Researcher: Our target is the ATPase AAA-type core domain-containing protein from Fundidesulfovibrio magnetotacticus, possibly one domain of it. The binder is a minibinder of 78 residues.

Target sequence: MHLHPSAQVHVVETLAYLLKMNHKVVITTHSPFILYVINNLIQAHIAYDGNPPEGEFSINPDHVAAYCMGADEPDIVDKDTKLLKLDEIDNVLDAIGREFYDLMNRDIRKHG

Starting binder sequence: SNPAAELYEPISEKEKQAIIAFMEKNGFKVKRVEPNGELIEIVFELELGGHELELWVEKMKKGKPASLELIYDPFPSQ

Backbone model:
Amino acid sequence: MHLHPSAQVHVVETLAYLLKMNHKVVITTHSPFILYVINNLIQAHIAYDGNPPEGEFSINPDHVAAYCMGADEPDIVDKDTKLLKLDEIDNVLDAIGREFYDLMNRDIRKHG
Amino acid sequence: SNPAAELYEPISEKEKQAIIAFMEKNGFKVKRVEPNGELIEIVFELELGGHELELWVEKMKKGKPASLELIYDPFPSQ
Repeated sequence: MHLHPSAQVHVVETLAYLLKMNHKVVITTHSPFILYVINNLIQAHIAYDGNPPEGEFSINPDHVAAYCMGADEPDIVDKDTKLLKLDEIDNVLDAIGREFYDLMNRDIRKHG
Repeated sequence: SNPAAELYEPISEKEKQAIIAFMEKNGFKVKRVEPNGELIEIVFELELGGHELELWVEKMKKGKPASLELIYDPFPSQ
């Protein structure tokens, strides 16, 4: 079951609000959509130099740590861009899918 | 005394209720509220199955930077 994308946007905006109110926030998620939304808010911080327009949210990347479980390089914060390295996420998901496909194909070949 | 008091400060009841109300509006439930001396940690979880999103919230003391730690797990839970 998927959380609706607008609800995931609201979750990330809540995180941004908590950070603006000076909280320590720890989040664990299985949803890659959360990562894409966080990246948008980091980009907003960069674009507005930390001062987004009224009613808009941003996340300061200087205080973000992010890790992908199962990755060869689990730290997914790009030191140059300050964005999350989403191609590392895509690579992990692709590798998982390829592993599953390889196992299915080996099973099929046993009949041949 | 409480070593965490050097980094964090208590949230007000109004702040606590506002955070809980907003998270519940977005499909979370309070999993637990853990006191730590005068401090409170609030743990949320998603109510809908298939994905678990846990948030730990603690207010930073003035002059200490806010922080976000994200742990992405691409594997389904067992």

How does the starting design sit?

Modeller: Mostly edge to edge. Binder strand 3 (around residues 53 to 59) pairs through its backbone with the target's Lys24, Val26 and Thr28. Strand 4 (67 to 73) pairs with two target stretches, His23 to Thr29 and His63 to Met69. Binder Leu53, Leu55, Leu68 and Leu70 point at mostly greasy target residues, such as Leu19, Val25 and Ile27. Binder Tyr72 nestles among the target's Thr29, Pro32, Leu35 and Ile89, and binder helix 2 leans on the target's His10, Thr14 and Leu18. All of this, structures and binding effects alike, is computed; nothing here has been measured.

Researcher: The starting design is the parent, then. The first mutant is Leu55 to Gln, in strand 3, where the leucine rests against the target's Leu15, Val25 and Ile27. Does it help, hurt or do nothing?

Modeller: It hurts, and the predicted loss is large. The model can't settle on a reliable pose, so there are no new contacts to read. A likely reason is that glutamine's polar amide is poorly suited to such a greasy spot. The parent stays.

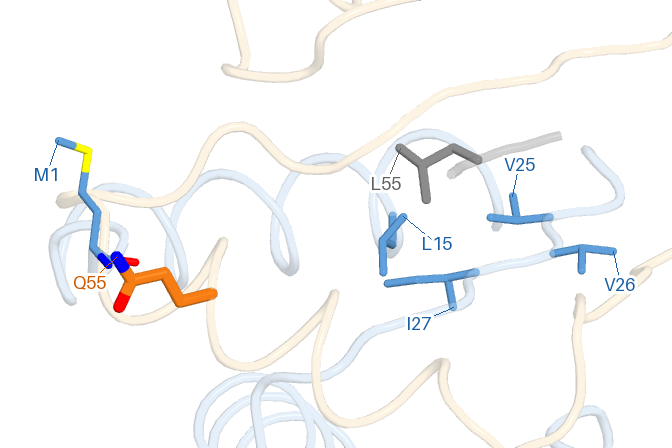
Close-up of Leu55 to Gln laid onto the parent's pose, old side chain gray, new one orange, and target residues including Leu15, Val25 and Ile27 blue. The close-ups each come from a single predicted structure, whose polar contacts are dashed; only those that persist from model to model count as bonds in the text.

Researcher: Next is Leu68 to Lys, in strand 4. The leucine touches the target's Leu19, Val25 and Val64, and its backbone pairs with His63 and Ala65. Is binding improved over the parent?

Modeller: No, predicted binding declines steeply. Again the pose can't be trusted, so the contacts say little. Lysine's positive charge probably sits badly among those aliphatic side chains. The parent is unchanged.

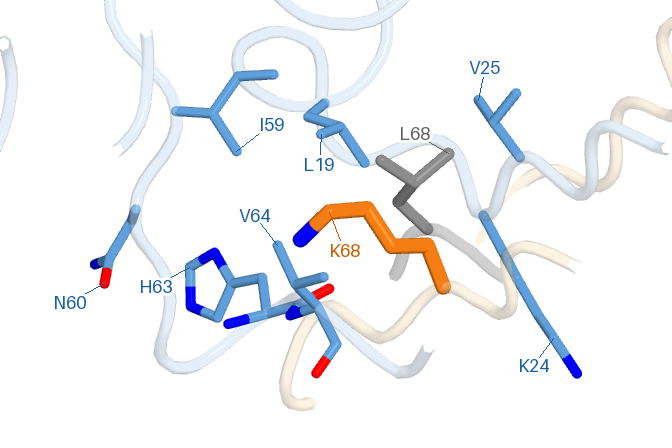
Close-up of Leu68 to Lys, with target residues including Leu19, Val25, His63 and Val64.

Researcher: Now a triple mutant: Lys61 to Tyr, Ser67 to Asp and Leu70 to Val. Lys61 only grazes the target's Asn22. Ser67 pairs through its backbone with His23 and Val25. Leu70 covers Ile27, Leu35, Ile38 and Ala66. Does the set favour binding?

Modeller: It disfavours binding, by a plain margin in the predictions. Tyr61 finds no steady partner, Asp67 keeps only the pairing with the target's Val25, and Val70 loses touch with Leu35. Valine's shorter side chain may explain that last gap, but the three replacements can't be separated. The parent holds.

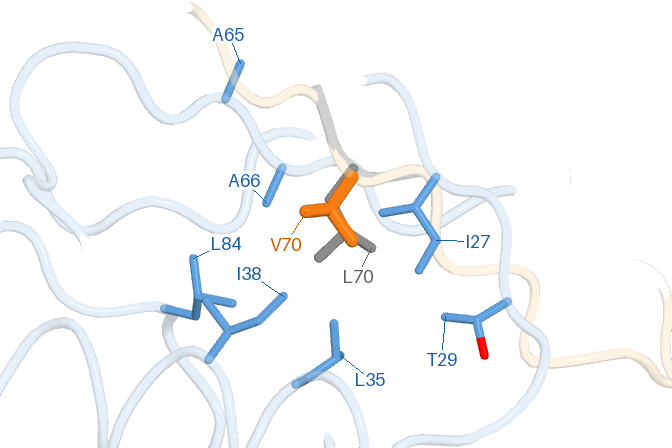
Close-up of Leu70 to Val, with target residues including Ile27, Leu35, Ile38 and Ala66.

Researcher: Another triple: Leu53 to Asp, Pro65 to Ser and Leu68 to Gly. In the parent, Leu53 meets the target's Ile27 and Thr29, Pro65 meets His63, and Leu68 has the contacts we've described. How do you rate it?

Modeller: It hurts, with a large predicted drop. Asp53 keeps Thr29 but not Ile27, Ser65 makes only glancing contact, and Gly68 retains its backbone pairing while losing every side-chain contact. Less greasy surface is buried, which plausibly matters, though no single replacement can be blamed. We keep the parent.

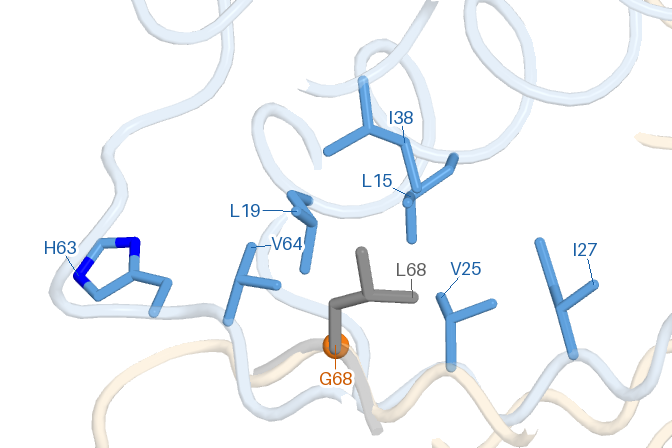
Close-up of Leu68 to Gly, with target residues including Leu19, Val25, Ile27 and Val64.

Researcher: Then Asn26 to Phe, Glu54 to Ser and Leu70 to Tyr together. Asn26, in helix 2, touches the target's His10; Glu54 pairs through its backbone with Thr28; Leu70 sits over Ile27, Leu35, Ile38 and Ala66. Is this better than the parent?

Modeller: No, predicted binding declines, plainly rather than drastically. Yet the new side chains gain contacts: Phe26 adds the target's Ala7, and Tyr70 adds Thr29 and Ile34 plus a side-chain hydrogen bond to the backbone of Ser31. Ser54 keeps its pairing. Meanwhile binder Tyr72 loses Thr29 and binder Met23 loses Thr14. Perhaps the added bulk disturbs its neighbours, but which replacement costs most is unresolved. The parent remains.

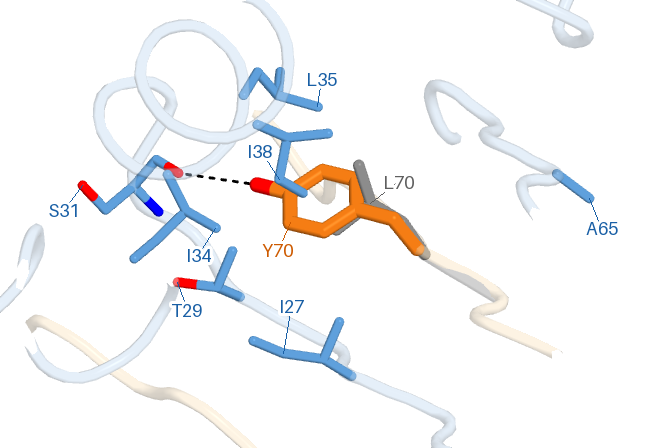
Close-up of Leu70 to Tyr, with target residues including Ile27, Ser31, Ile34 and Leu35.

Researcher: A single replacement now, Met60 to Phe, in the loop after strand 3. The methionine pairs through its backbone with the target's Asn22 and lies against Asn22, His23 and Lys24. Does phenylalanine favour binding there?

Modeller: It disfavours binding, by a plain predicted margin. Phe60 still covers the target's His23 and Lys24, but both the backbone bond and the contact with Asn22 are gone. The bulkier, stiffer ring may not fit as well as methionine's flexible chain. The parent carries on.

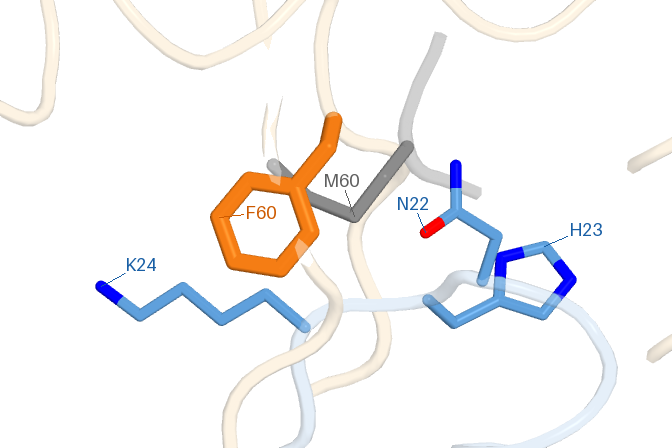
Close-up of Met60 to Phe, with the target's Asn22, His23 and Lys24.

Researcher: Same position, Met60 to Asn, in place of the methionine that spans the target's Asn22, His23 and Lys24. Help, hurt or neutral?

Modeller: It hurts, and the predicted loss is large. Asn60 merely brushes those three residues and no longer pairs with Asn22. A shorter, polar side chain probably can't replace methionine's reach. No change of parent.

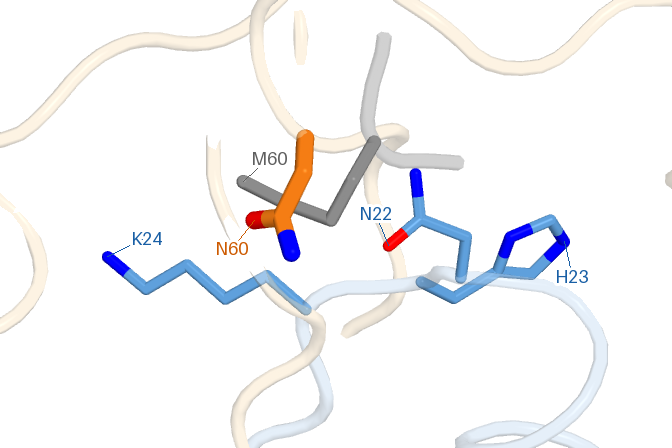
Close-up of Met60 to Asn, with the target's Asn22, His23 and Lys24.

Researcher: Back to strand 4 with Leu68 to Gln, replacing the leucine beside the target's Leu19, Val25 and Val64. Has binding improved against the parent?

Modeller: No, it is predicted to decline, plainly. Gln68 keeps the backbone pairing and still reaches the target's Leu19 and Ile27, but not Val25 or Val64. Nearby, binder Ser67 loses its pairing with His23. An uncharged amide among greasy neighbours is likely a poor trade for leucine. The parent stands.

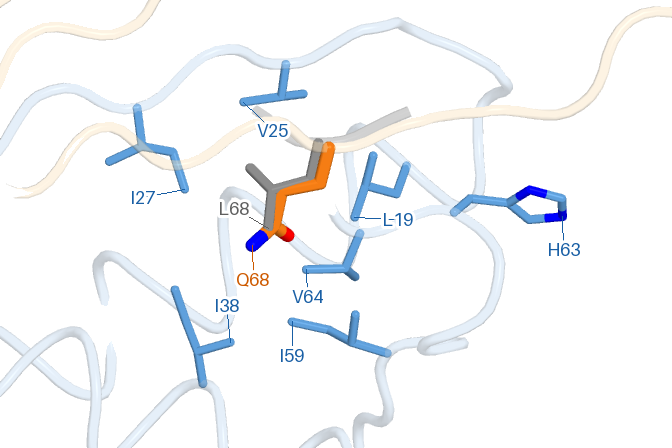
Close-up of Leu68 to Gln, with target residues including Leu19, Val25, Ile27 and Val64.

Researcher: Now the tail: Phe75 to Leu. The phenylalanine's one listed contact is a backbone hydrogen bond to the target's His30. Does leucine favour binding?

Modeller: It favours binding, by a plain predicted margin. Leu75 keeps the bond to His30 and now rests against the target's Ile96, a match of two aliphatic side chains that may account for the gain. This mutant becomes the parent.

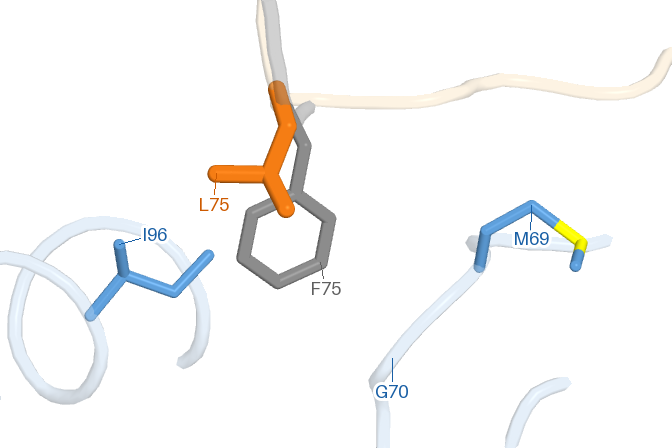
Close-up of Phe75 to Leu, with the target's Met69, Gly70 and Ile96.

Researcher: On that new parent, Leu70 to Asp. The leucine still covers the target's Ile27, Leu35, Ile38 and Ala66. How does it rate?

Modeller: It hurts, with a large predicted loss. Asp70 keeps its backbone pairing and Ile27, but loses Leu35, Ile38 and Ala66. A short, negatively charged side chain is presumably unwelcome in that greasy patch. The Leu75 design remains the parent.

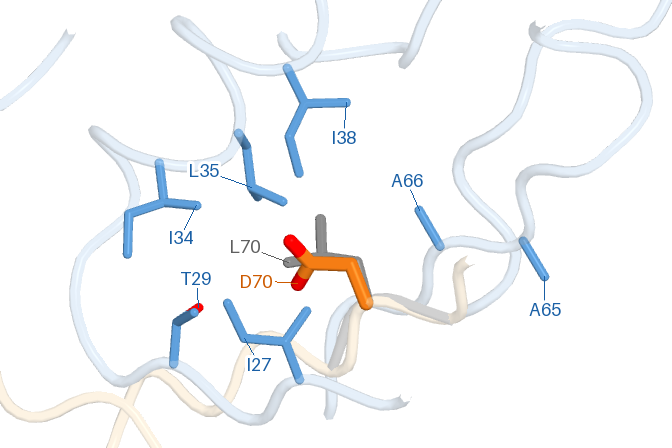
Close-up of Leu70 to Asp, with target residues including Ile27, Leu35, Ile38 and Ala66.

Researcher: Met60 again, this time to Asp. The methionine's contacts are as before: the target's Asn22, His23 and Lys24. Is the mutant better than the parent?

Modeller: No, predicted binding declines heavily. Asp60 has no lasting contact with the target, and the pairing between binder Glu54 and target Thr28 disappears too. Being near Lys24 doesn't rescue the acid; losing methionine's length and greasy surface probably weighs more. The parent is kept.

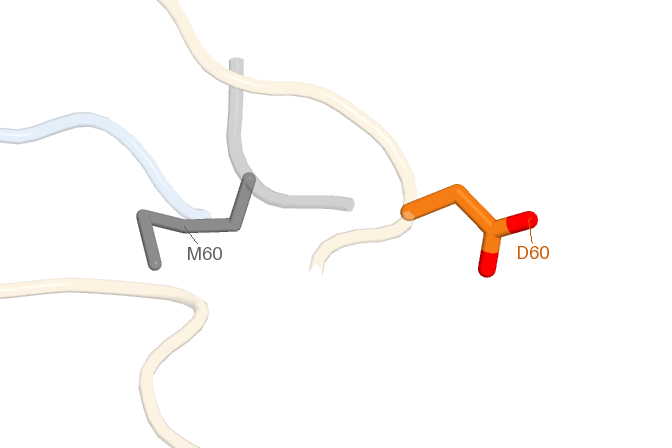
Close-up of Met60 to Asp, with the old binder laid onto the new pose and no target residue close enough to be drawn.

Researcher: And Met60 to Ala, which trims the side chain over the target's Asn22, His23 and Lys24? Does it favour or disfavour binding?

Modeller: It disfavours binding, plainly, in the predictions. Ala60 keeps the backbone bond and contact with Asn22, but is likely too small to cover His23 and Lys24. The parent is the same.

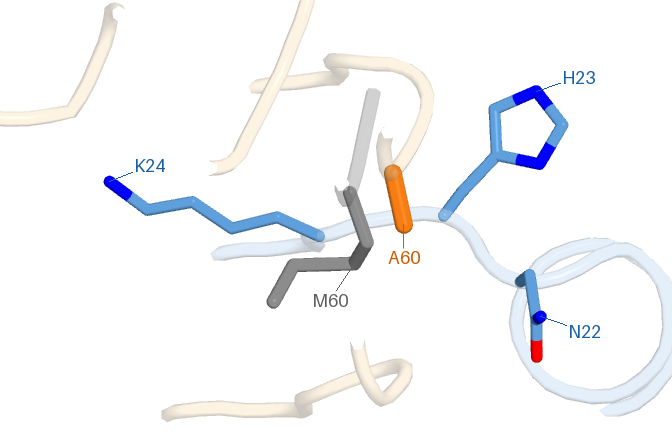
Close-up of Met60 to Ala, with the target's Asn22, His23 and Lys24.

Researcher: A triple mutant: Met60 to Asn, Leu68 to Trp and Tyr72 to Leu. Met60 and Leu68 have their familiar contacts. Tyr72 touches the target's Thr29, His30, Ser31, Pro32, Leu35, Cys68 and Ile89. Help, hurt or neutral?

Modeller: It hurts, by a large predicted margin. The pose is unreliable, so contacts can't explain the result. Met60 to Asn alone already looked costly on the earlier parent, which leaves the shares of Trp68 and Leu72 unknown. We stay with the parent.

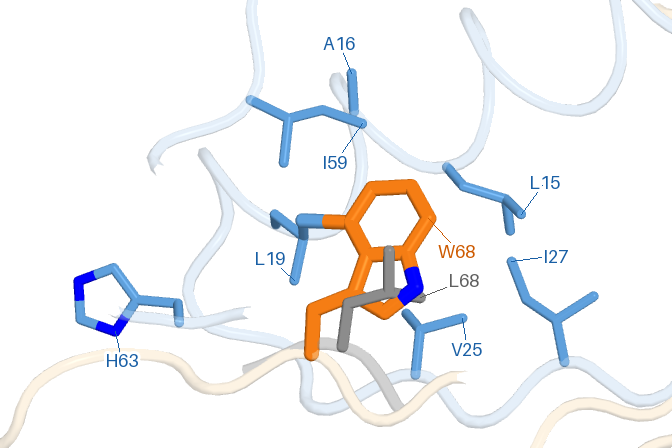
Close-up of Leu68 to Trp, with target residues including Leu15, Leu19, Val25 and His63.

Researcher: Leu68 to Gly appeared earlier in company. Here it is alone, removing the side chain next to the target's Leu19, Val25 and Val64. Does binding improve?

Modeller: No, it is predicted to decline by a wide margin. The backbone pairing with His63 and Ala65 survives, but the side-chain contacts vanish, and binder Ser67 loses its pairing with His23. Glycine simply has nothing to fill the space, which is the probable cause. The parent is still the Leu75 design.

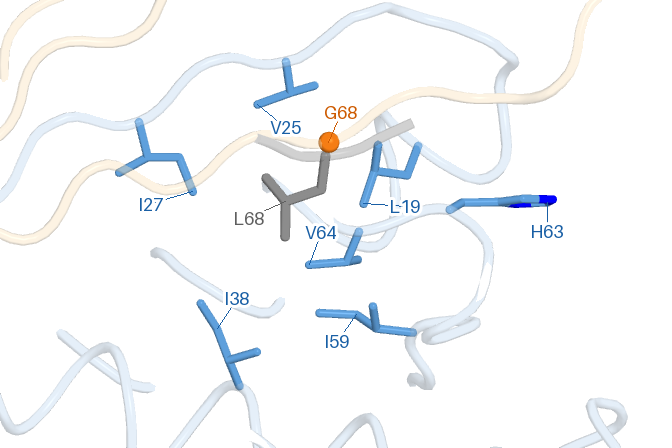
Close-up of Leu68 to Gly, with target residues including Leu19, Val25, His63 and Val64.

Researcher: Next, Asp73 to Asn, at the end of strand 4. The aspartate pairs through its backbone with the target's Thr29, has a backbone bond to His30, and lies against His30 and Met69. Does asparagine favour binding?

Modeller: It favours binding, plainly, by prediction. All the contacts at position 73 stay the same, so they don't explain the gain. Asparagine is similar in size but uncharged, so dropping the negative charge may be what helps. This mutant becomes the parent, carrying Leu75 and Asn73.

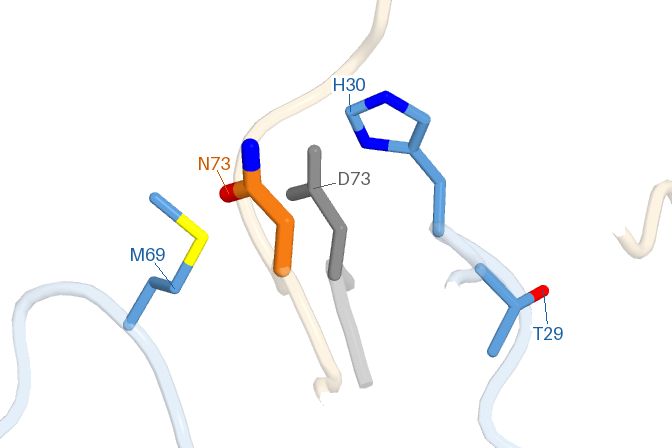
Close-up of Asp73 to Asn, with the target's Thr29, His30 and Met69.

Researcher: On it, Glu58 to Pro, in the middle of the strand 3 pairing, where the glutamate's backbone bonds with the target's Lys24. Your rating?

Modeller: It hurts, and the predicted drop is large. Pro58 loses the bond to Lys24 and just skims the target's His23. Proline lacks the backbone N-H of other residues, so it likely spoils a hydrogen-bonded strand. The parent doesn't move.

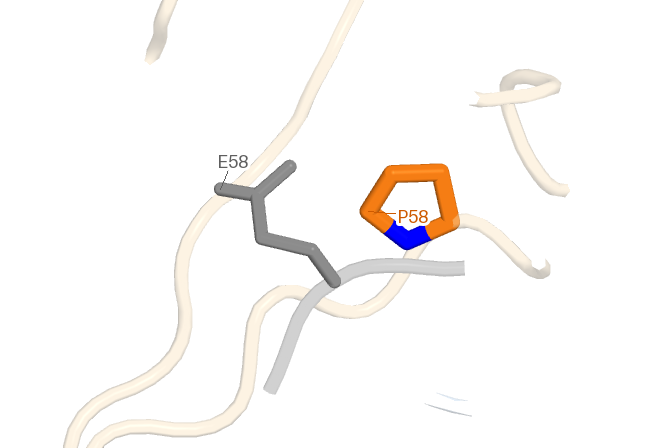
Close-up of Glu58 to Pro, with the old binder laid onto the new pose and no target residue close enough to be drawn.

Researcher: Three at once: Leu53 to Val, Leu55 to Glu and Leu75 back to Phe. In this parent, Leu53 meets the target's Thr29 and Ile34, Leu55 meets Leu18, Val25 and Ile27, and Leu75 has its backbone bond to His30. Is it an improvement?

Modeller: No, predicted binding falls far below the parent's. No dependable pose emerges, so there are no contacts to interpret. A charged glutamate facing aliphatic residues is a reasonable suspect, but the set doesn't isolate it. The parent stays.

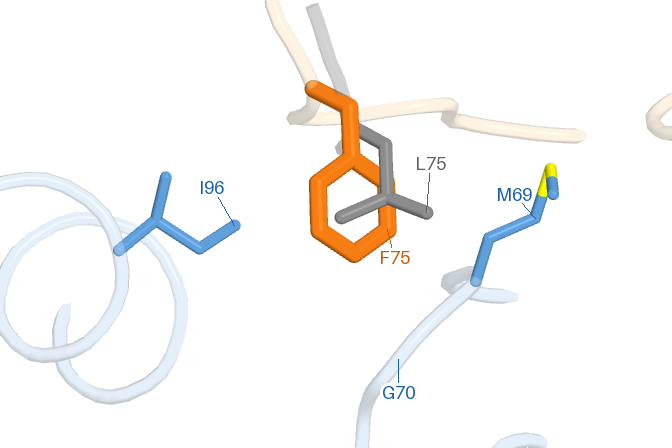
Close-up of Leu75 to Phe, with the target's Met69, Gly70 and Ile96.

Researcher: Last, Gly49 to Asp, Leu55 to Met and Ser77 to Pro. Gly49 has no steady contact, Leu55 meets the target's Leu18, Val25 and Ile27, and Ser77 touches His30. Does the trio favour binding?

Modeller: It favours binding, by a plain predicted margin. Asp49 forms a hydrogen bond to the target's Ser6, Met55 lies against Leu15, Val25 and Ile27, and Pro77 stays on His30. The new polar contact may contribute, but the three can't be credited separately. This mutant is carried forward.

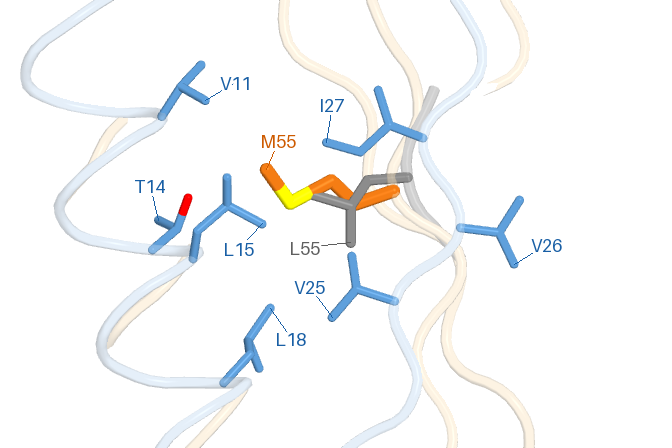
Close-up of Leu55 to Met, with target residues including Leu15, Leu18, Val25 and Ile27.

Researcher: So which design ends up best?

Modeller: This last one, with Asp49, Met55, Asn73, Leu75 and Pro77. It is predicted to bind far better than the starting design, and its modelled interface is confident.

Final binder sequence: SNPAAELYEPISEKEKQAIIAFMEKNGFKVKRVEPNGELIEIVFELELDGHELEMWVEKMKKGKPASLELIYNPLPPQ

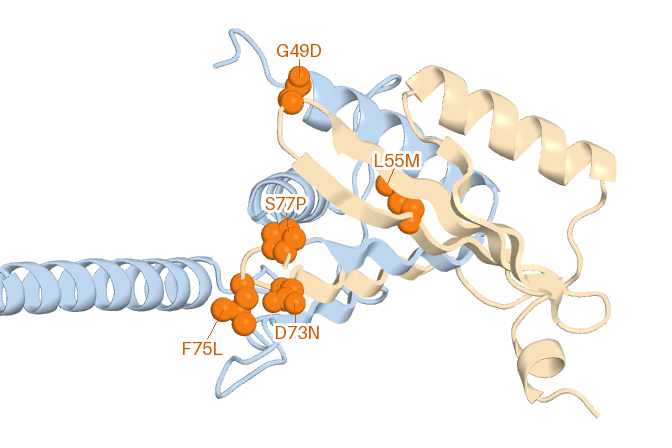
The whole final complex, target pale blue and binder pale orange, with the side chains that differ from the start as orange spheres.

Researcher: What does this target want from a binder?

Modeller: The predictions favor two well-paired strands with greasy side chains against the target's aliphatic residues. At position 68, keep leucine: lysine, glutamine and glycine each lose ground alone, while tryptophan was only tried in company. Position 70 also suits leucine. Aspartate there is costly by itself; valine and tyrosine appear only in losing sets, so their own effects are open. Position 55 wants an uncharged, greasy chain. Glutamine fails alone, and methionine is at least tolerated within a winning set.

At position 60, methionine's long, flexible chain serves best beside the target's Asn22, His23 and Lys24. Phenylalanine, alanine, asparagine and aspartate all do worse, the two polar ones most of all. At 58, avoid proline, and protect the backbone pairing along both strands.

Near the target's His30, asparagine at 73 is preferred to aspartate, and leucine at 75 to phenylalanine, though the final pose no longer lists the contact with Ile96. Aspartate at 49, reaching Ser6, and proline at 77 are promising but unproven individually. Tyrosine at 72 touches much of the target and seems worth keeping, although its one replacement came alongside others. Above all, avoid putting charge or polarity into the greasy strand positions, and don't assume that more contacts mean better binding: the mutant with Tyr70 and Phe26 gained several and still lost ground.